A leucine in a loop between helices marks the site where the starting nanobody meets its target, the DUF1311 domain-containing protein from Thiothrix. Every structure and outcome here is computed, with each verdict coming from a predicted interface and none from an experiment.

Target: MKKYFLLATSIFAFSGYAIAGTGLPCGEMAKSDSFQTDGEFSQCLTQTDQELNGSFQALKKKMKDRNVEADLKNMQLGWIKMRDAQCTVEAMTANLANGMENRAKTCKIRMTSERTAELDAIADM

Starting nanobody: QVQLQESGGGLVQAGGSLRLSCAASGSISNIYYMGWYRQAPGKLRELVAAIDSGGSIEYADSVKGRFTISRDNAKNTVYLQMNSLKAEDTAVYYCNAAVQEDGTVDFYWGQGTQVTVSS

In silico complex, binder last:
């Protein structure tokens, strides 16, 4: 009886609290401002950038015969420029050094995740 | 790319003074802020002082009145004058900068300089 309690408590505590960063999508972590470590920021910046690039390449491939290659390029470059400018503005809402870097990263992760969904929606039309 | 070069760390007796310098070099459009963090063994890195492009300054409460941050805009260099040093000021001091690059903000860190305050 005590053996079951210890095993259940150990398994329950470890699996029941699922490592927050590993169990929550990067976009949702950014929306809820849930990042706790530099490693979580780094992982999500890389992951959302890779996902965006994948979705953009898929959209480019789908549209290759539609004579819109220049428009696709302009659309994505314009969006990158807007994202970076907006995330600078959001970073500047923080006090000087404290929170500014994390606010910039959170903004980039959030907007990149949202853009990926937009590109996927376009590809599904 | 931006590089940050710290200097001025060392060993000093309690009550003494040190002056840290950090020079930014590379392709720099604008520097939003430059500043100093420190990390003692077994502790989290903490803000010490920062100065923005408009001259606004932030200090940690633990250093107010003892430390003074200043900047030379022509040299892209920040200084930390550390007076009345205490044993608890012993740490690695890191330079940090928020730099505008091509319409985005990027954040850079120096390698750190050791400050050791002996009693």
């Amino acid at each position: 009886m005590k053996k079951y309690f210890l095993l259940a408590t150990s398994i329950f505590a470890f699996s029941g609290y699922a490592i927050a960063g590993t169990g929550l999508p990067c976009g949702e972590m950014a929306k809820s401002d849930s990042f706790q470590t530099d490693g979580e920021f780094s992982q999500c910046l890389t992951q959302t950038d890779q996902e965006l690039n994948g979705s953009f390449q898929a959209l480019k491939k789908k549209m290759k015969d539609r004579n819109v290659e220049a428009d696709l390029k302009n659309m994505q470059l314009g969006w990158i420029k807007m994202r970076d400018a907006q995330c600078t503005v959001e970073a500047m809402t923080a006090n000087l050094a404290n929170g500014m870097e994390n606010r910039a990263k959170t903004c980039k992760i959030r907007m990149t995740s949202e853009r990926t969904a937009e590109l996927d929606a376009i590809a599904d039309m | 790319q931006v590089q940050l070069q710290e200097s001025g760390g060392g060993l000093v007796q309690a009550g003494g003074s040190l002056r840290l310098s950090c020079a930014a070099s590379g392709s720099i459009s604008n520097i939003y802020y430059m500043g100093w963090y420190r990390q003692a063994p077994g502790k989290l890195r903490e803000l010490v002082a920062a100065i923005d492009s408009g001259g606004s300054i932030e200090y940690a409460d633990s250093v107010k009145g003892r430390f003074t941050i200043s900047r030379d805009n022509a040299k892209n260099t920040v200084y930390l004058q550390m007076n009345s040093l205490k044993a608890e000021d012993t740490a690695v001091y890191y330079c940090n900068a928020a730099v505008q690059e091509d319409g985005t903000v990027d954040f850079y860190w120096g390698q750190g300089t050791q400050v050791t305050v002996s009693s």

Residues are numbered sequentially along each chain, without an antibody numbering scheme. The target's loop leucine, Leu96, initially lies against the binder's Tyr33 and Asp52. Its neighbours Ala97 and Asn98 hydrogen-bond to the binder's Tyr37 and Glu58 respectively, while CDR3 rests on the target's helices. Each step makes one edit to the current lead, the best design up to that point.

## Step 1: position 52

In the binder's CDR2, the edit is aspartate 52 to serine. The aspartate rests against the target's Leu96. The modelled interface is essentially unchanged, so the starting design remains the current lead. Ser52 has no lasting contact with the target, which suggests that the aspartate's contact is worth little in this design.

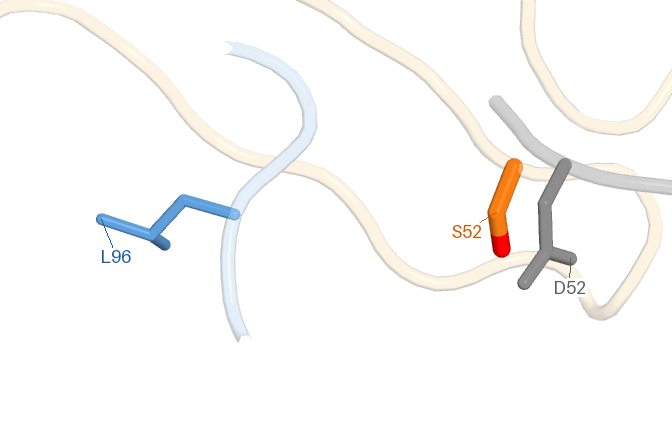
Aspartate 52 to serine near the target's Leu96, with the old side chain gray, the new one orange and the target blue. The close-ups each come from a single predicted structure, whose polar contacts are dashed; the description keeps to bonds found in a majority of the models.

## Step 2: position 105

The binder's Val105, in CDR3, leans on the target's Thr88. With the edit of valine 105 to isoleucine, the design is predicted to bind more tightly and becomes the current lead. Ile105 stays against Thr88, adds a backbone hydrogen bond to it and reaches the target's Met100. The extra carbon probably fills space between the helices while preserving valine's branched shape.

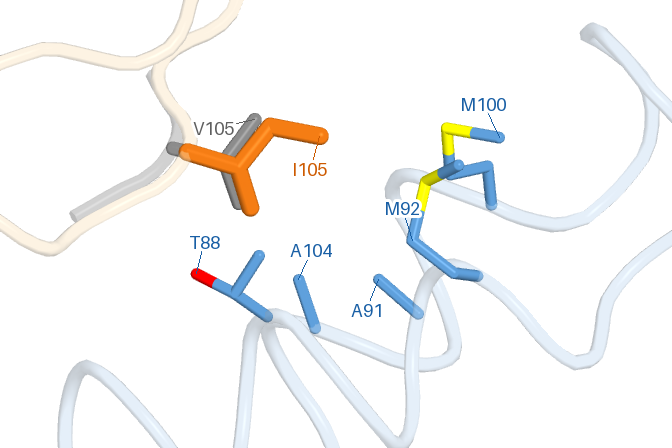
Valine 105 to isoleucine, with the target's Thr88, Ala91, Met92, Met100 and Ala104.

## Step 3: position 107

Editing phenylalanine 107 to serine replaces a CDR3 ring that lies across the target's Met100, Glu101 and Ala104. The predicted loss is large, and Phe107 stays. The variant cannot be placed on the target with confidence, so its contacts are unknown. A small polar side chain presumably cannot cover the stretch of helix that the ring buries.

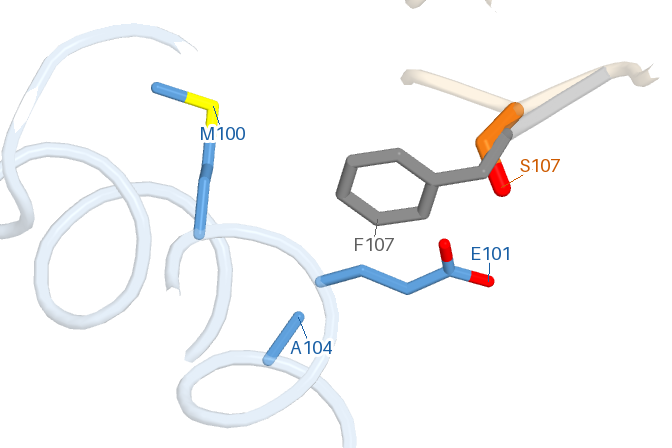
Phenylalanine 107 to serine, laid onto the earlier design's pose, with the target's Met100, Glu101 and Ala104.

## Step 4: position 104

Also in CDR3, the edit of threonine 104 to asparagine alters a residue that sits against the target's Asp84. Predicted binding is about the same, and the edit is not kept. Asn104 still meets Asp84 and forms a hydrogen bond to the target's Lys108. Losses in the binder's framework may offset that bond: Arg45 gives up its salt bridge to the target's Asp38, and Leu47 leaves the target's Ala97.

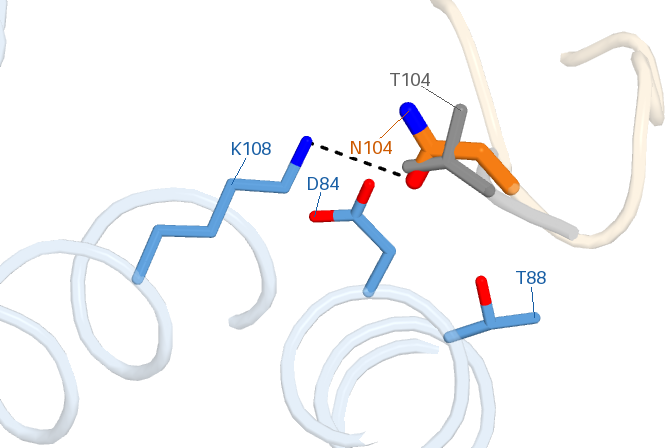
Threonine 104 to asparagine, with the target's Asp84, Thr88 and Lys108.

## Step 5: position 100

The binder's Gln100, in CDR3, makes no consistent contact with the target. When the edit is glutamine 100 to phenylalanine, the modelled interface improves, and this design takes over as the current lead. The ring settles on the target's Met92, probably because methionine's flexible, sulfur-bearing chain suits an aromatic partner. The binder's Leu47 also comes against the target's Asn98, and its Trp109 against the target's Glu101.

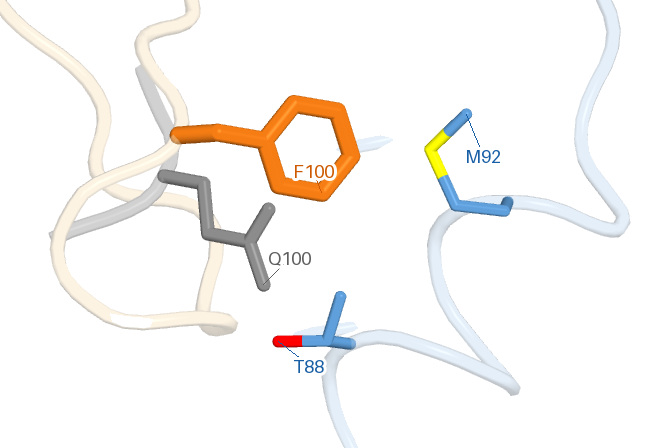
Glutamine 100 to phenylalanine, with the target's Thr88 and Met92.

## Step 6: position 52 again

The edit of aspartate 52 to serine returns, now in a binder carrying Ile105 and Phe100, with Asp52 still against the target's Leu96. The result is a large predicted gain, and Ser52 joins the current lead.

The serine only grazes Leu96, but the binder's Tyr32 now rests on that leucine. Removing a charge and some bulk may let the nonpolar side chain nestle closer to the binder. Since the same edit makes no real difference in step 1, its value evidently depends on Ile105, Phe100 or both.

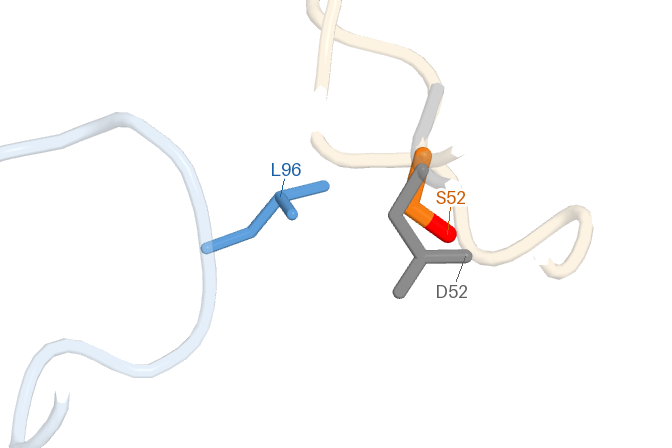
Aspartate 52 to serine, shown with the target's Leu96.

## Step 7: position 50

The binder's Ala50, in CDR2, also touches the target's Leu96. Changing alanine 50 to arginine is predicted to impair binding severely, and the current lead stands. No reliable arrangement of the complex emerges. The likely reason is that a long, charged side chain finds no room where a methyl group meets the target's loop.

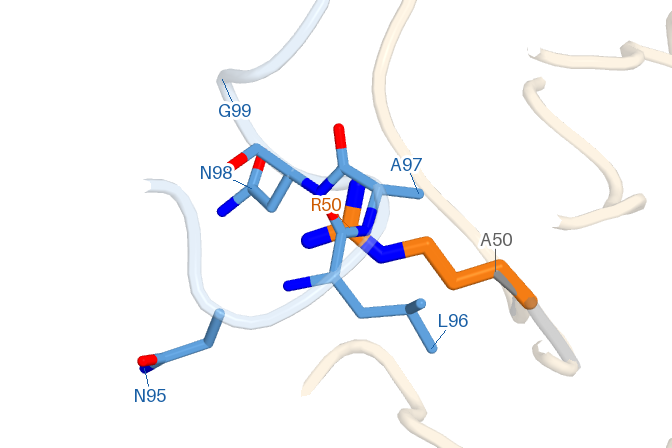
Alanine 50 to arginine, laid onto the earlier design's pose, with the target's loop from Asn95 to Gly99.

## Step 8: position 56

This step changes serine 56 to aspartate, at a CDR2 position that just brushes the target's Leu96. The edit is predicted to be harmless but brings no gain, so it is dropped. Asp56 brushes Leu96 as lightly as the serine does, although the binder's Ala50 loses its contact with that leucine. The new charge is probably peripheral enough to stay in water.

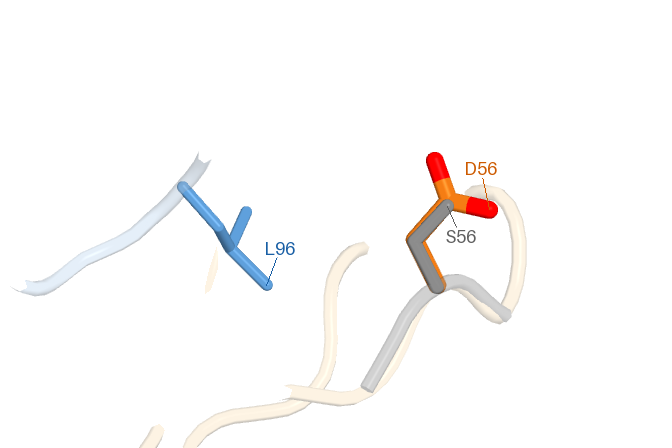
Serine 56 to aspartate, with the target's Leu96.

## Step 9: position 58

The binder's Glu58, in CDR2, lies along the target's Leu96 and Asn98 and hydrogen-bonds to the backbone of Ala97 and Asn98. After the edit of glutamate 58 to aspartate, the design is predicted to bind more weakly, so Glu58 is retained.

Asp58 scarcely reaches Leu96 and Asn98, and the hydrogen bonds are gone. A contact gained between the binder's Phe107 and the target's Ala104 does not make up the difference. With the charge unchanged, the likely cause is reach, as aspartate is one carbon shorter.

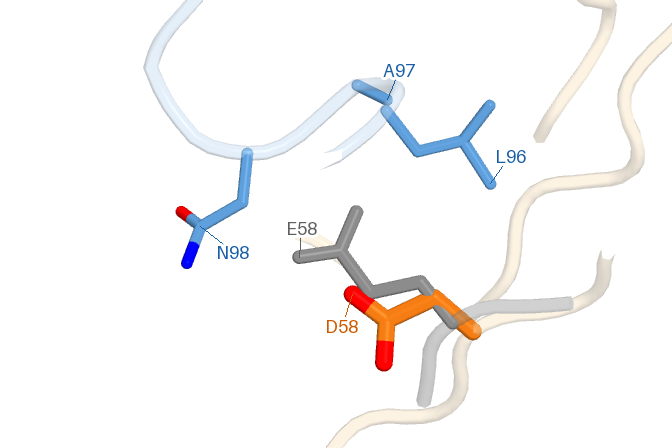
Glutamate 58 to aspartate, with the target's Leu96, Ala97 and Asn98.

## Step 10: position 106

Editing aspartate 106 to asparagine removes the charge from a CDR3 residue with no stable target contact. The modelled interface holds level, and the current lead is unchanged. Asn106 does not engage the target either, so the charge here seems unimportant. The binder's Ala50 and Thr104 lose their respective contacts with the target's Leu96 and Asp84, at no apparent cost.

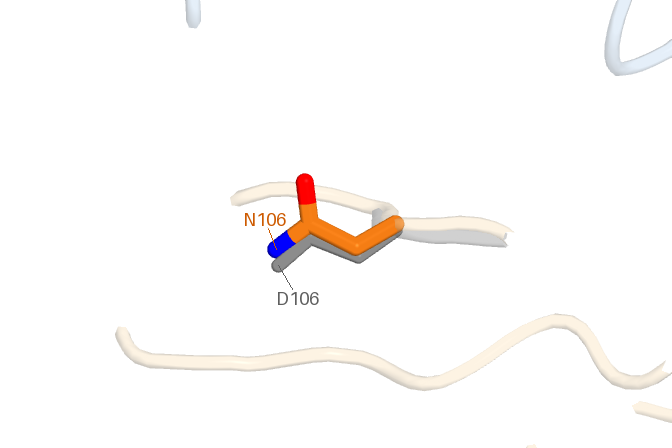
Aspartate 106 to asparagine, with no target residue near enough to be drawn.

## Step 11: position 98

At the base of CDR3, the binder's Ala98 makes glancing contact with the target's Met100. With the edit of alanine 98 to threonine, the modelled interface deteriorates sharply, and the alanine stays. The variant's position on the target is too uncertain to read contacts from. Threonine's branched side chain may crowd Met100 or disturb the way CDR3 sits.

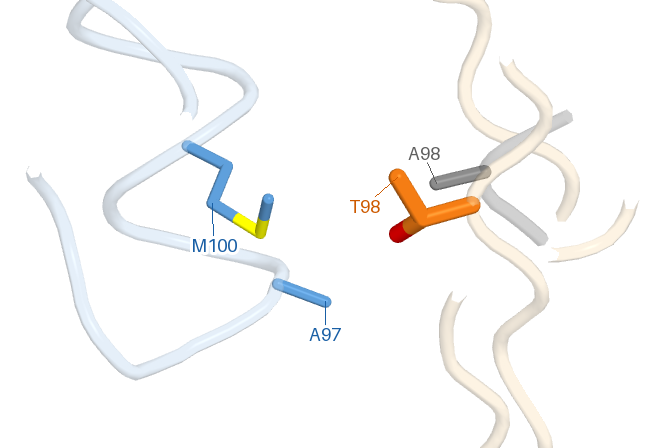
Alanine 98 to threonine, with the target's Ala97 and Met100.

## Step 12: position 57

In CDR2, the edit is isoleucine 57 to lysine, where the isoleucine only skims the target's Leu96. There is neither a predicted gain nor a predicted loss, and Ile57 remains. Lys57 skims the leucine in the same way, which suggests that this side chain points mostly away from the target.

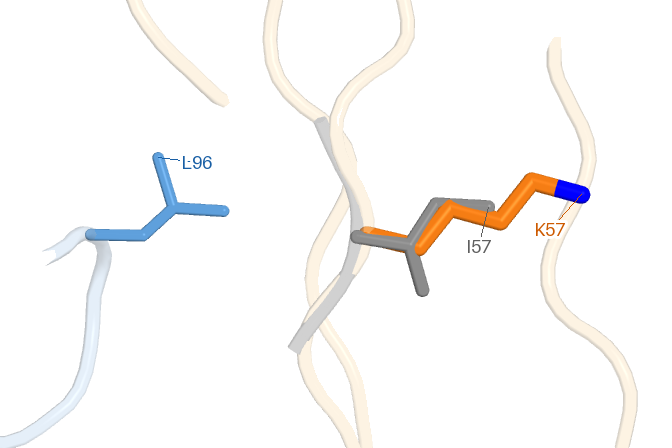
Isoleucine 57 to lysine, with the target's Leu96.

## Step 13: position 28

The binder's Ile28, in CDR1, has no persistent contact with the target. Trimming isoleucine 28 to valine leaves predicted binding much as it is, and the edit is not carried forward. Val28 is likewise out of contact, and it probably fills a similar role within the nanobody.

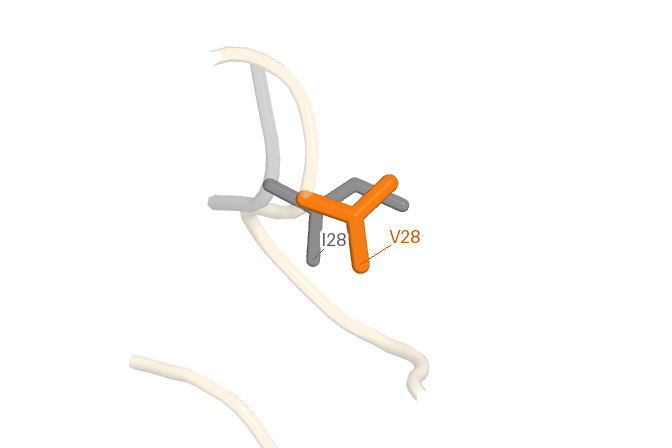
Isoleucine 28 to valine, with no target residue close enough to show.

## Step 14: position 98 again

The edit of alanine 98 to valine puts a nonpolar branch where the binder's alanine lightly touches the target's Met100. It is predicted to be very harmful and is discarded. As with threonine, the modelled complex is too uncertain to interpret. Valine and threonine share a shape but differ in polarity, so size or branching is the likelier problem.

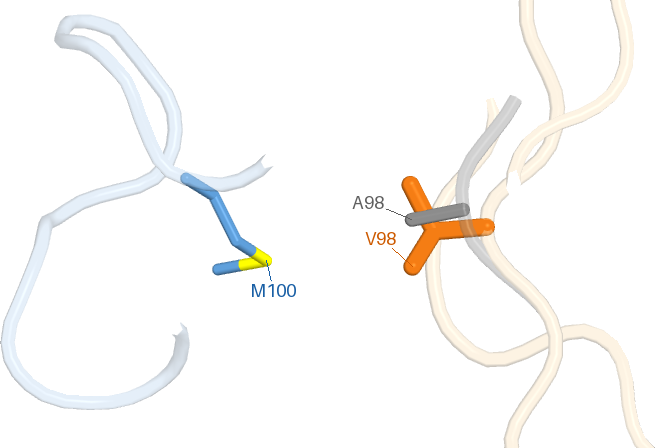
Alanine 98 to valine, with the target's Met100.

## Step 15: position 32

The binder's Tyr32, in CDR1, spans the target's Met92, Leu96 and Met100. Changing tyrosine 32 to leucine gives a design predicted to bind far more weakly, and the current lead keeps its tyrosine.

Leu32 reaches only Met92. The binder's Phe100 also loses its hold on that methionine, although Ile105 gains one. The broad tyrosine ring probably ties this nonpolar patch together and may help to position Phe100.

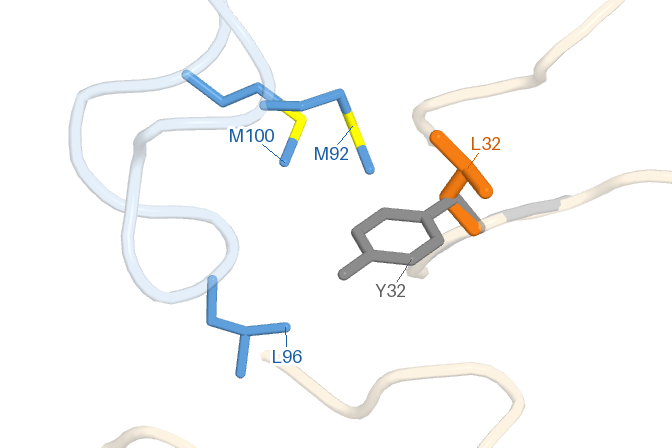
Tyrosine 32 to leucine, with the target's Met92, Leu96 and Met100.

## The resulting design

The best design overall is the one from step 6, combining valine 105 to isoleucine, glutamine 100 to phenylalanine and aspartate 52 to serine. Its interface is modelled with confidence, and it is predicted to bind far more tightly than the starting nanobody.

Final nanobody: QVQLQESGGGLVQAGGSLRLSCAASGSISNIYYMGWYRQAPGKLRELVAAISSGGSIEYADSVKGRFTISRDNAKNTVYLQMNSLKAEDTAVYYCNAAVFEDGTIDFYWGQGTQVTVSS

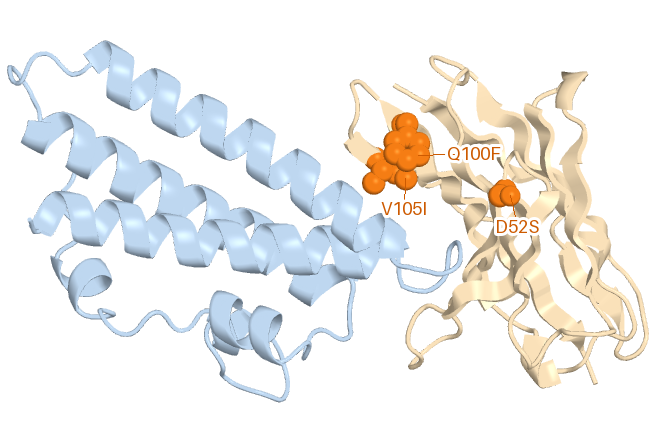
The whole final complex, with the target pale blue, the binder pale orange and the side chains that differ from the start as orange spheres.

## What this target wants

The predictions favor aromatic cover for the target's nonpolar patch of Met92, Leu96 and Met100. The binder's Tyr32 spans the patch, Phe100 lies on Met92, and Phe107 covers Met100 and the adjacent Glu101. Leucine at binder position 32 and serine at 107 each bring a large predicted loss. Against the target's Thr88, isoleucine is preferred to valine at position 105.

Along the target's loop, the predictions favor glutamate at binder position 58, long enough to reach the backbone of Ala97 and Asn98. Beside Leu96 they favor small, uncharged residues: alanine at 50 and, with Ile105 and Phe100 in place, serine at 52.

The modelled interface also has the binder's Tyr33 against the loop, hydrogen bonds from Tyr37 and Trp109 to the target's Ala97 and Glu101 respectively, and a salt bridge from Arg45 to the target's Asp38, though no edit tests these residues. The edits tried at binder positions 28, 56, 57, 104 and 106 make little difference. What the predictions argue against is removing the rings at 32 or 107, shortening Glu58, putting arginine at 50, or replacing Ala98 with a branched residue, however slight its contact with the target looks.